Replacements in an antibody Fv against Rhodococcus jostii acylphosphatase

An aspartate was the most distinctive residue at this site on acylphosphatase from Rhodococcus jostii: a negative charge on a strand otherwise lined with alanine, valine and leucine. The binder was an antibody Fv. All the structures and binding outcomes described here came from computation, and none was measured.

Target sequence: MERMTAWVHGFVQGVGFRWWTRARALELGLVGYAANQKDGRVLVIAEGPRDKLETLLTLLRSGDTPGAVDLVVEQWDSARGDLTGFVER

Starting Fv: VH: EVQLVQSGAEVKKPGESLKISCKGSGYNSTKVLIGWVRQMPGKGLEWMGMIFPAKGITRYSPSFQGQVTISADKSITTAYLQWSSLKASDTAMYYCARRRLGGGFSPLDPWGQGTLVTVSS VL: DIVMTQTPLSSPVTLGQPASISCRSSQSLLYFEGHYSLSWLQQRPGQPPRLLIYKASNRASGVPDRFSGSGAGTDFTLKISRVEAEDVGVYYCMQGLNERFTFGGGTKVEIK

Modelled complex:
Amino acid sequence: MERMTAWVHGFVQGVGFRWWTRARALELGLVGYAANQKDGRVLVIAEGPRDKLETLLTLLRSGDTPGAVDLVVEQWDSARGDLTGFVER
Amino acid sequence: EVQLVQSGAEVKKPGESLKISCKGSGYNSTKVLIGWVRQMPGKGLEWMGMIFPAKGITRYSPSFQGQVTISADKSITTAYLQWSSLKASDTAMYYCARRRLGGGFSPLDPWGQGTLVTVSS
Amino acid sequence: DIVMTQTPLSSPVTLGQPASISCRSSQSLLYFEGHYSLSWLQQRPGQPPRLLIYKASNRASGVPDRFSGSGAGTDFTLKISRVEAEDVGVYYCMQGLNERFTFGGGTKVEIK
């Protein structure tokens, strides 16, 4: 069980991106959240099996998202286990 | 070779409408955003806003929100900038420029040749 | 918005001598692991802007090696090692962080 921190750059606020990310994360059985940042990025925190997290990362980079993703920067850690469900923040 | 070709110079009166164009060629339009920049006579460059034609997404600089409309027709690889009611203060050179999506930060390159808009009583 | 401040406003130079243009941003332009969202544009008289430098230090295609960019964080510099007659024009720094572009006020380079 791992934790992915993904910083999503681009036209990703106000376009349904967080909602879409939540939908994909729930389909993958991941817990966490997607949160708008004041600087225009979206922060995605997800925990679960590494292969499911890598699938989510691929989807974020796929070009099939709402809006226009320019760059995703990811960081990997051990899961904390303090998250339930997947929510928009 | 990537090119942006803008419509020709315009001479208008206050209150008239105007739509100017920026036609692109030589690139894959699904990964390209088109931005608009104003340069008032003798002044610097001002960011107006941007469109992602593949998704129909626009973003405006706060100074230009509600002042202009940015649109595109992706079938002919053309972006537009339009005013419903021109003011004398809209007299300026207007440039379009391309931004590529998917490489992290991408600069504005190339630039169109510019469209001079003159609005006078 | 991120404010971009250029100095000097005017840089008269003798042909063959160096020129140096400074650009300061109101906040860090770092967007990814040592990469900065800072570009330099050249606008020759009567022409549209032209990209010279992107990511603070990378020369665009077709730009002579007498142009160089440097800097990090909030402080950036464009240098022309030996100014030529064709280098006359106005130079702008530009940032694109947060999908919003802002420009410096410009620096006029002219031959004295």

Numbering runs sequentially along each chain and follows no antibody scheme. Binder residues are labelled heavy or light, and all others belong to the target.

That aspartate, Asp70, began with a salt bridge to heavy Arg99 and hydrogen bonds to the backbone of heavy Gly102 and Gly104 in CDR-H3. Heavy Leu101 lay against it, and light Glu99 was close by. On another strand, Phe11 was surrounded by heavy Leu33, Met50, Ile57 and Arg59. Heavy Phe52 covered Ala68, heavy Lys55 bonded to the loop backbone at Thr65 and Gly67, and CDR-L1 rested on Leu71 and Val73. Each trial was built on the best design so far, called the template, and compared with it.

Trial 1 combined heavy R100E with light F32L and was favored by the calculation. In CDR-L1, light Phe32 had touched Leu71 and Val73, whereas the smaller leucine kept only Val73. Heavy position 100 only grazed Asp70 with either charge, but further along CDR-H3, heavy Gly103 and Phe105 gained backbone hydrogen bonds to Asp70, and that phenylalanine also met His9. A better-seated loop may explain the gain, though neither replacement was tested alone. Both entered the template.

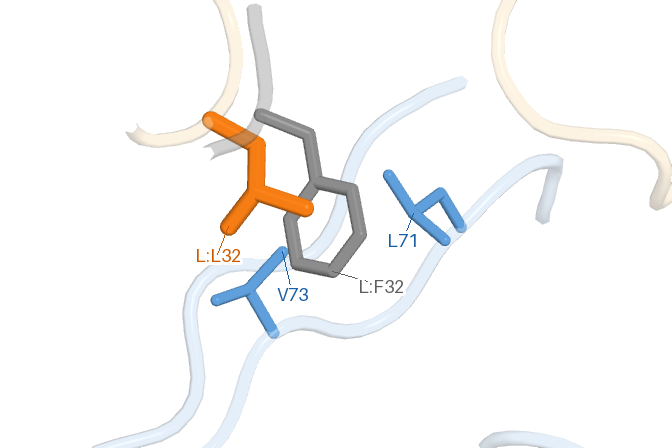
Light F32L beside target Leu71 and Val73, with the old side chain gray, the new one orange and target residues blue. Only one of the repeated predictions is pictured each time, with dashes for its possible hydrogen bonds; the text counts only contacts that most of the models share.

Trial 2, heavy I57L/L108F with light E33N/R100Q, was predicted to be tolerated, with no real change, so the template stayed. Heavy Leu57 in CDR-H2 kept the isoleucine's contact with Gly67 and added Phe11, while light Asn33 reached Leu71. Heavy 108 and light 100 had no lasting contact before or after. Other CDR-L1 contacts formed, but heavy Leu33 left Phe11, heavy Phe105 left His9 and light Tyr31 left Leu71, so gains and losses may have cancelled.

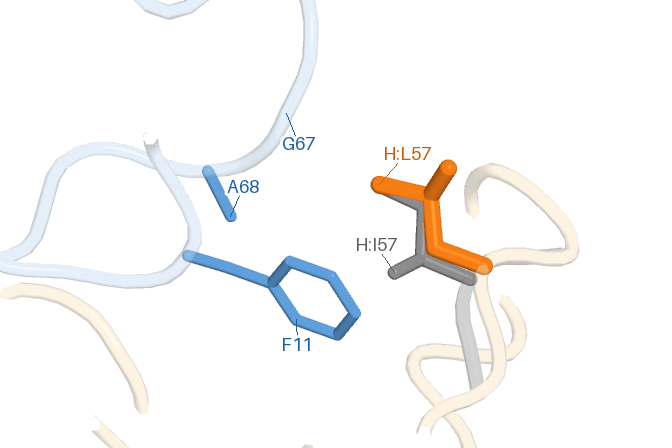
Heavy I57L with target Phe11, Gly67 and Ala68.

Heavy E100R and light E99S made up trial 3, which the calculation disfavored. Serine removed a negative charge near Asp70 and still touched Phe11, but gave up the glutamate's contact with Gly10. With arginine restored in CDR-H3, the backbone of heavy Gly104 and Phe105 lost hydrogen bonds to Asp70. Any relief of charge repulsion was apparently outweighed.

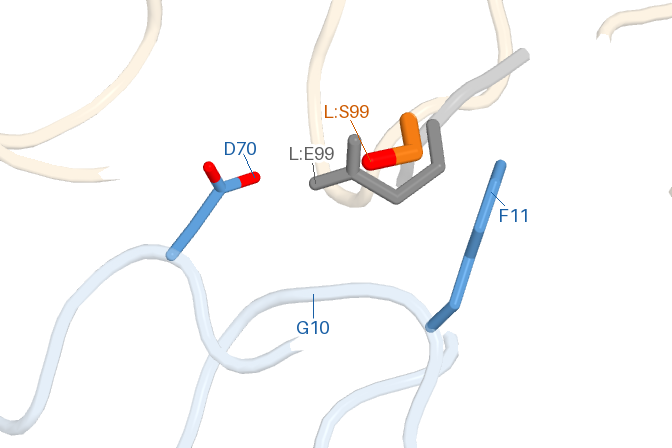
Light E99S with target Gly10, Phe11 and Asp70.

Trial 4 introduced heavy I57F/F105Q and light L97Q/E99G, and was predicted to be severely damaging. Heavy Phe57 reached Val15, heavy Gln105 traded nonpolar contact with His9 and Leu71 for a hydrogen bond to His9, and light Gln97 brushed Asp39. Light Gly99, having no side chain, abandoned most of the contact with Gly10 and Phe11. Heavy Leu101 and Gly104 also lost interactions with Asp70. The loss of close packing is a plausible cause.

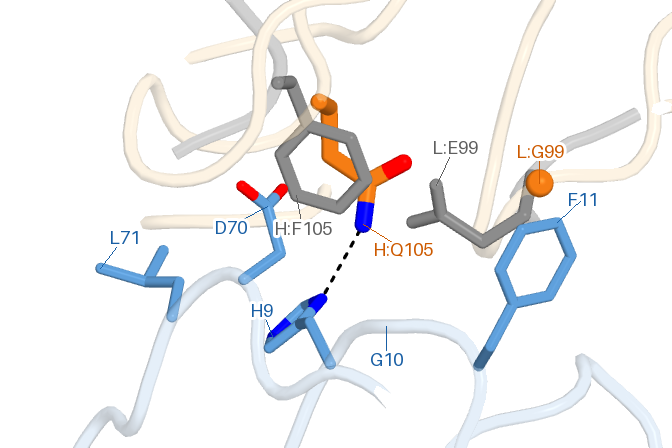
Heavy F105Q and light E99G with target His9, Gly10, Phe11, Asp70 and Leu71.

In trial 5, heavy G102R/F105Q with light Y31Q/L32W was disfavored. Heavy Arg102 made the backbone bond to Asp70 that glycine had already supplied. Light Gln31 stayed on Leu71, and the larger light Trp32 spanned Leu71 and Val73. The evident loss was at heavy 105, where glutamine held none of the phenylalanine's contacts, although the other replacements may have contributed.

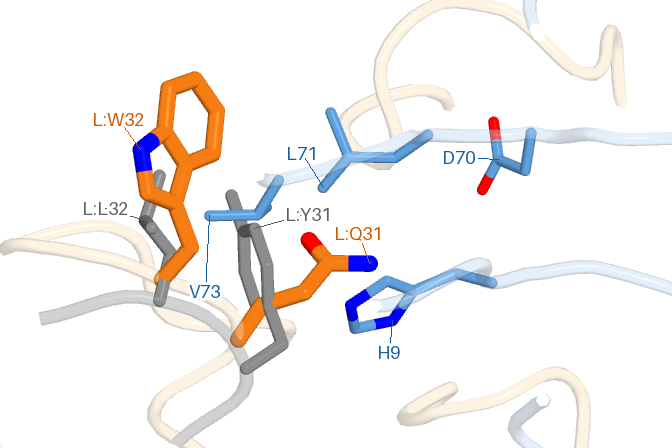
Light Y31Q/L32W with target His9, Asp70, Leu71 and Val73.

Trial 6 brought together heavy V32T/I57L and light Y31L/R100Q, a set predicted to be slightly advantageous. Heavy Leu57 again added Phe11 to its Gly67 contact, suggesting that leucine's branching suited the ring better than isoleucine's. Light Leu31 touched Leu71 as the tyrosine had, and heavy 32 and light 100 remained without steady partners. All four replacements were carried forward.

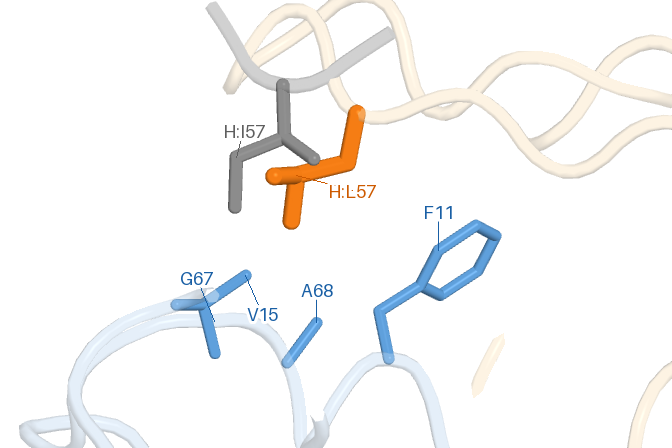
Heavy I57L with target Phe11, Val15, Gly67 and Ala68.

Heavy L57F/G104F/F105Y with light E99S, trial 7, was strongly disfavored by the calculation. The Fv could no longer be placed reliably on the target, leaving no new contacts to interpret. In the template, heavy Leu57 had fitted against Phe11 and Gly67, light Glu99 had touched Gly10, and heavy Gly104 had skimmed Asp70 and Leu71, while heavy Phe105 no longer had a steady contact. The added aromatic rings may have crowded the interface.

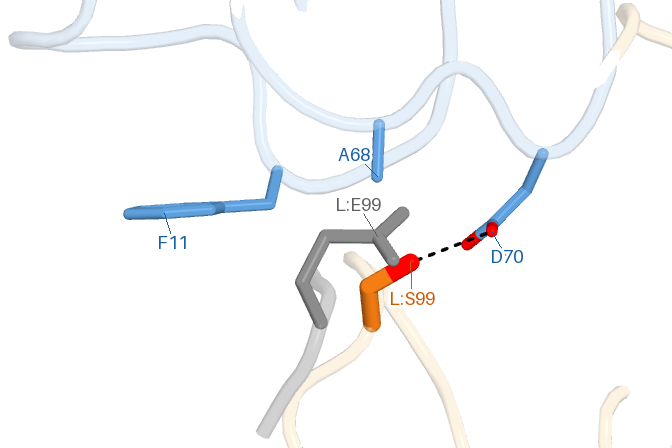
Light E99S with target Phe11, Ala68 and Asp70, the old binder laid onto the new pose.

Trial 8 paired heavy G103R with light E33N and was predicted to be damaging. Heavy Arg103 bonded to Asp70 through its backbone, where glycine had made only glancing contact, and light Asn33 came just within reach of Leu71 and Val73. Light Leu31 lost Leu71, but other interactions appeared with Trp7, Asp39 and Asp70. The contacts did not readily explain this result.

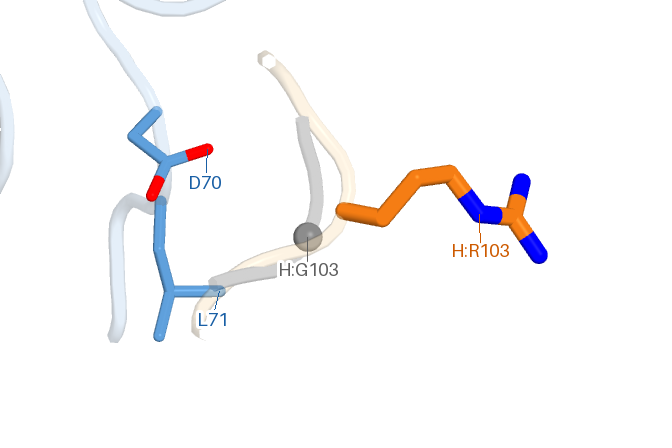
Heavy G103R with target Asp70 and Leu71.

For trial 9 the replacements were heavy R99H/G102H and light L31M/E99Y, and the calculation disfavored them. Heavy His99, shorter than arginine and mostly neutral, lost the salt bridge to Asp70, while heavy His102 kept the backbone bond. Light Tyr99 lay against Gly10 and Phe11 and hydrogen-bonded to Asp70, but the pose shifted, light Met31 was off Leu71 and heavy Met50 left Phe11. The tyrosine's new contacts probably could not offset these losses.

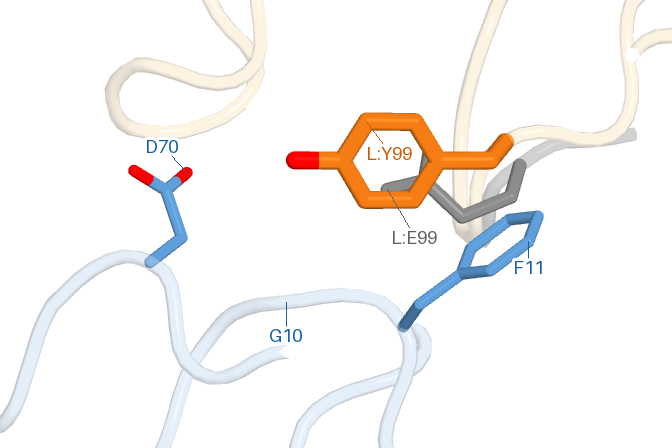
Light E99Y with target Gly10, Phe11 and Asp70, the old binder laid onto the new pose.

Trial 10, heavy A54K/G103R with light S37D, came out neutral in the calculation and was not kept. Neither heavy 54 nor light 37 engaged the target before or after. Heavy Arg103 again bonded to Asp70 through its backbone and formed no salt bridge. Arginine could evidently be accommodated there, but extra positive charge near the aspartate brought no apparent benefit.

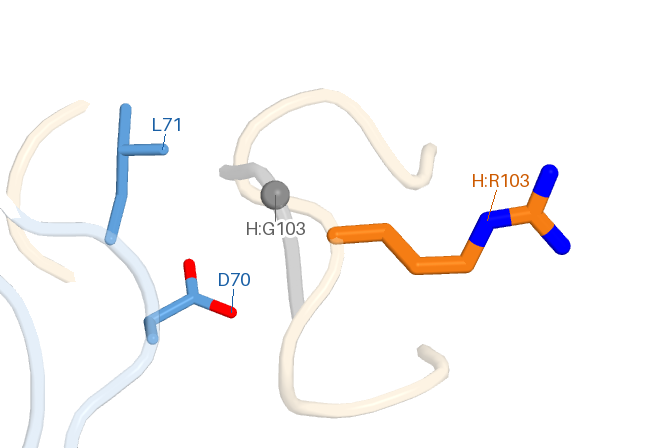
Heavy G103R beside target Asp70 and Leu71.

Heavy M50V/L57S/G103K followed in trial 11 and was predicted to be highly damaging. No dependable binding geometry emerged. Heavy Met50 and Leu57 had both lain against Phe11, so shortening one and making the other small and polar likely removed much of the ring's nonpolar cover. The effect of lysine at heavy 103, beside Asp70, could not be separated from this.

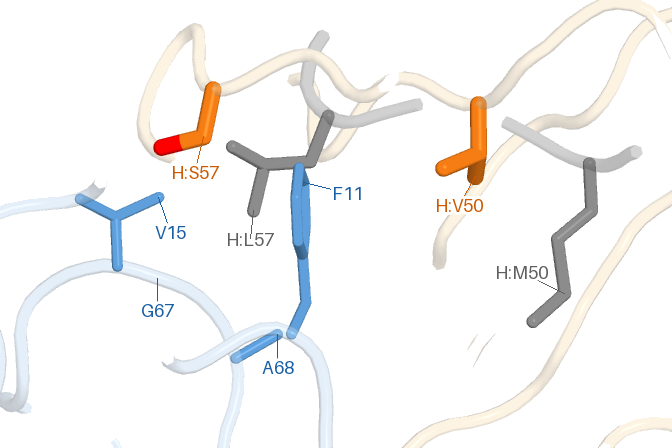
Heavy M50V/L57S with target Phe11, Val15, Gly67 and Ala68.

Trial 12 tested heavy L33R/G104H with light E99H, which the calculation disfavored by a wide margin. The complex was too uncertain to yield contacts. Arginine put a charge where heavy Leu33 had met Phe11, one histidine added bulk to the glycine stretch beside Asp70, and the other replaced the glutamate on Gly10. Any of these might have upset the fit.

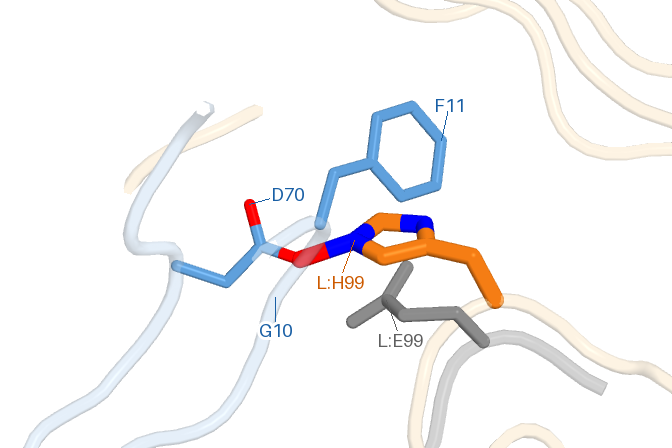
Light E99H with target Gly10, Phe11 and Asp70.

In trial 13, heavy S29F with light E33N/E99M was predicted to be advantageous. Light Glu99 in CDR-L3 had touched Gly10 while holding its negative charge near Asp70. Methionine, long, flexible and uncharged, fitted against Gly10, Phe11 and Asp70 together. Light Asn33 took over Leu71 from light Leu31, heavy Leu57 gained Val15 and light Leu32 gained Trp7, though light Asn98 lost its packing against Asp39. Heavy 29 stayed out of contact. Removing repulsion while still filling the space seems the likeliest explanation, but the methionine was not tested alone. All three replacements joined the template.

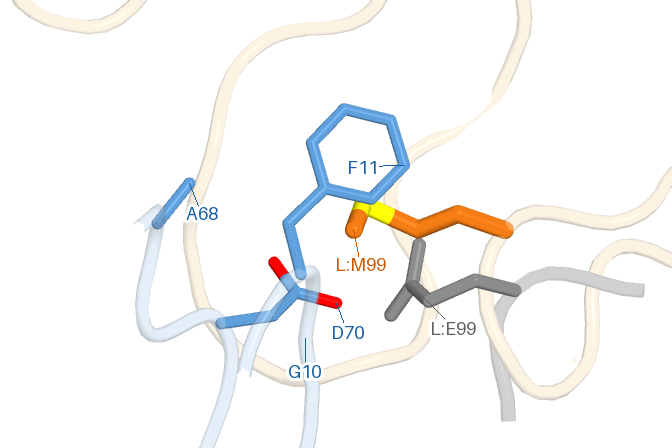
Light E99M with target Gly10, Phe11, Ala68 and Asp70.

Trial 14, heavy L33V/G103E with light Q100R, was strongly disfavored. The shorter heavy Val33 no longer reached Phe11. Heavy Glu103 preserved the backbone pairing with Asp70 but placed an acidic side chain in its neighborhood, and light Arg100 only skimmed Lys38, Asp39 and Gly40. Heavy Leu57 lost Val15, and Leu71 passed back from light Asn33 to light Leu31. Poorer cover of Phe11 and charge repulsion could both have mattered, despite new backbone bonds elsewhere.

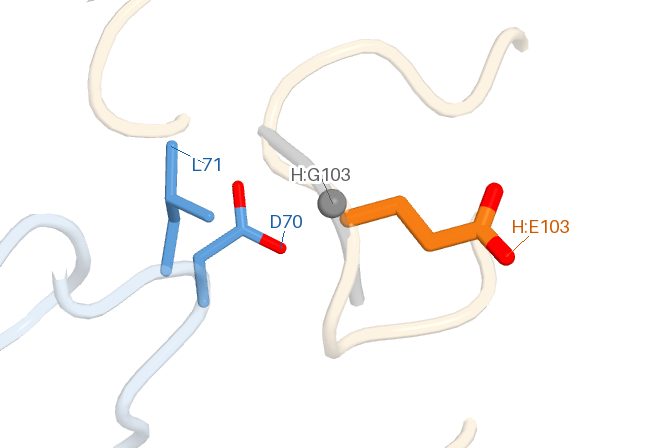
Heavy G103E with target Asp70 and Leu71.

The best design overall came from trial 13 and carried heavy S29F/V32T/I57L/R100E and light Y31L/F32L/E33N/E99M/R100Q. The calculation favored it greatly over the start, with moderate confidence in its interface.

Final Fv: VH: EVQLVQSGAEVKKPGESLKISCKGSGYNFTKTLIGWVRQMPGKGLEWMGMIFPAKGLTRYSPSFQGQVTISADKSITTAYLQWSSLKASDTAMYYCARRELGGGFSPLDPWGQGTLVTVSS VL: DIVMTQTPLSSPVTLGQPASISCRSSQSLLLLNGHYSLSWLQQRPGQPPRLLIYKASNRASGVPDRFSGSGAGTDFTLKISRVEAEDVGVYYCMQGLNMQFTFGGGTKVEIK

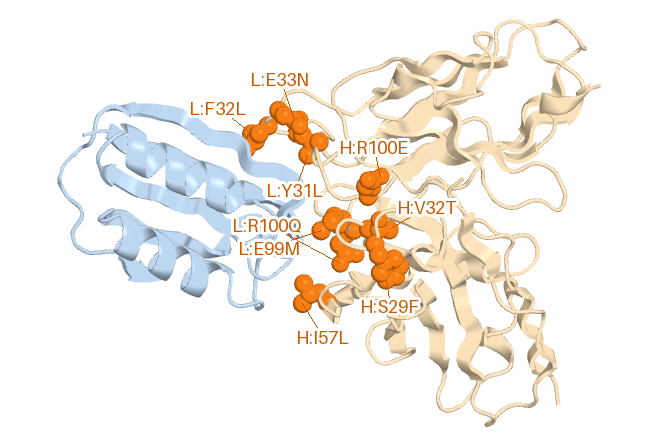
The whole final complex, with the target pale blue, the binder pale orange and side chains that differ from the start shown as orange spheres.

Against this target, the predictions favored a binder that enclosed Phe11 and gave Asp70 polar partners. Around Phe11, that meant aliphatic side chains with enough reach: leucine at heavy 33 and 57 and methionine at heavy 50, alongside heavy Arg59. At Asp70, it meant a salt bridge from heavy Arg99, packing from heavy Leu101 and backbone hydrogen bonds from the glycines at heavy 102 to 104. An uncharged methionine at light 99 linked the two regions. At the edges, light Leu32 and Asn33 covered Trp7, Val73 and Leu71, heavy Phe52 covered Ala68, and heavy Lys55 and light Asn98 bonded to target loop backbone.

The cautions are inferences, because replacements always came in groups. The predictions went against designs that shortened or charged the heavy-chain residues around Phe11, put phenylalanine at heavy 57, or gave up heavy Arg99 or Phe105. Serine, glycine, tyrosine and histidine at light 99 appeared only in disfavored designs, so removing that charge did not guarantee a gain. No design that added a side chain to the CDR-H3 glycines was favored, which suggests leaving that stretch small enough for its backbone to meet Asp70.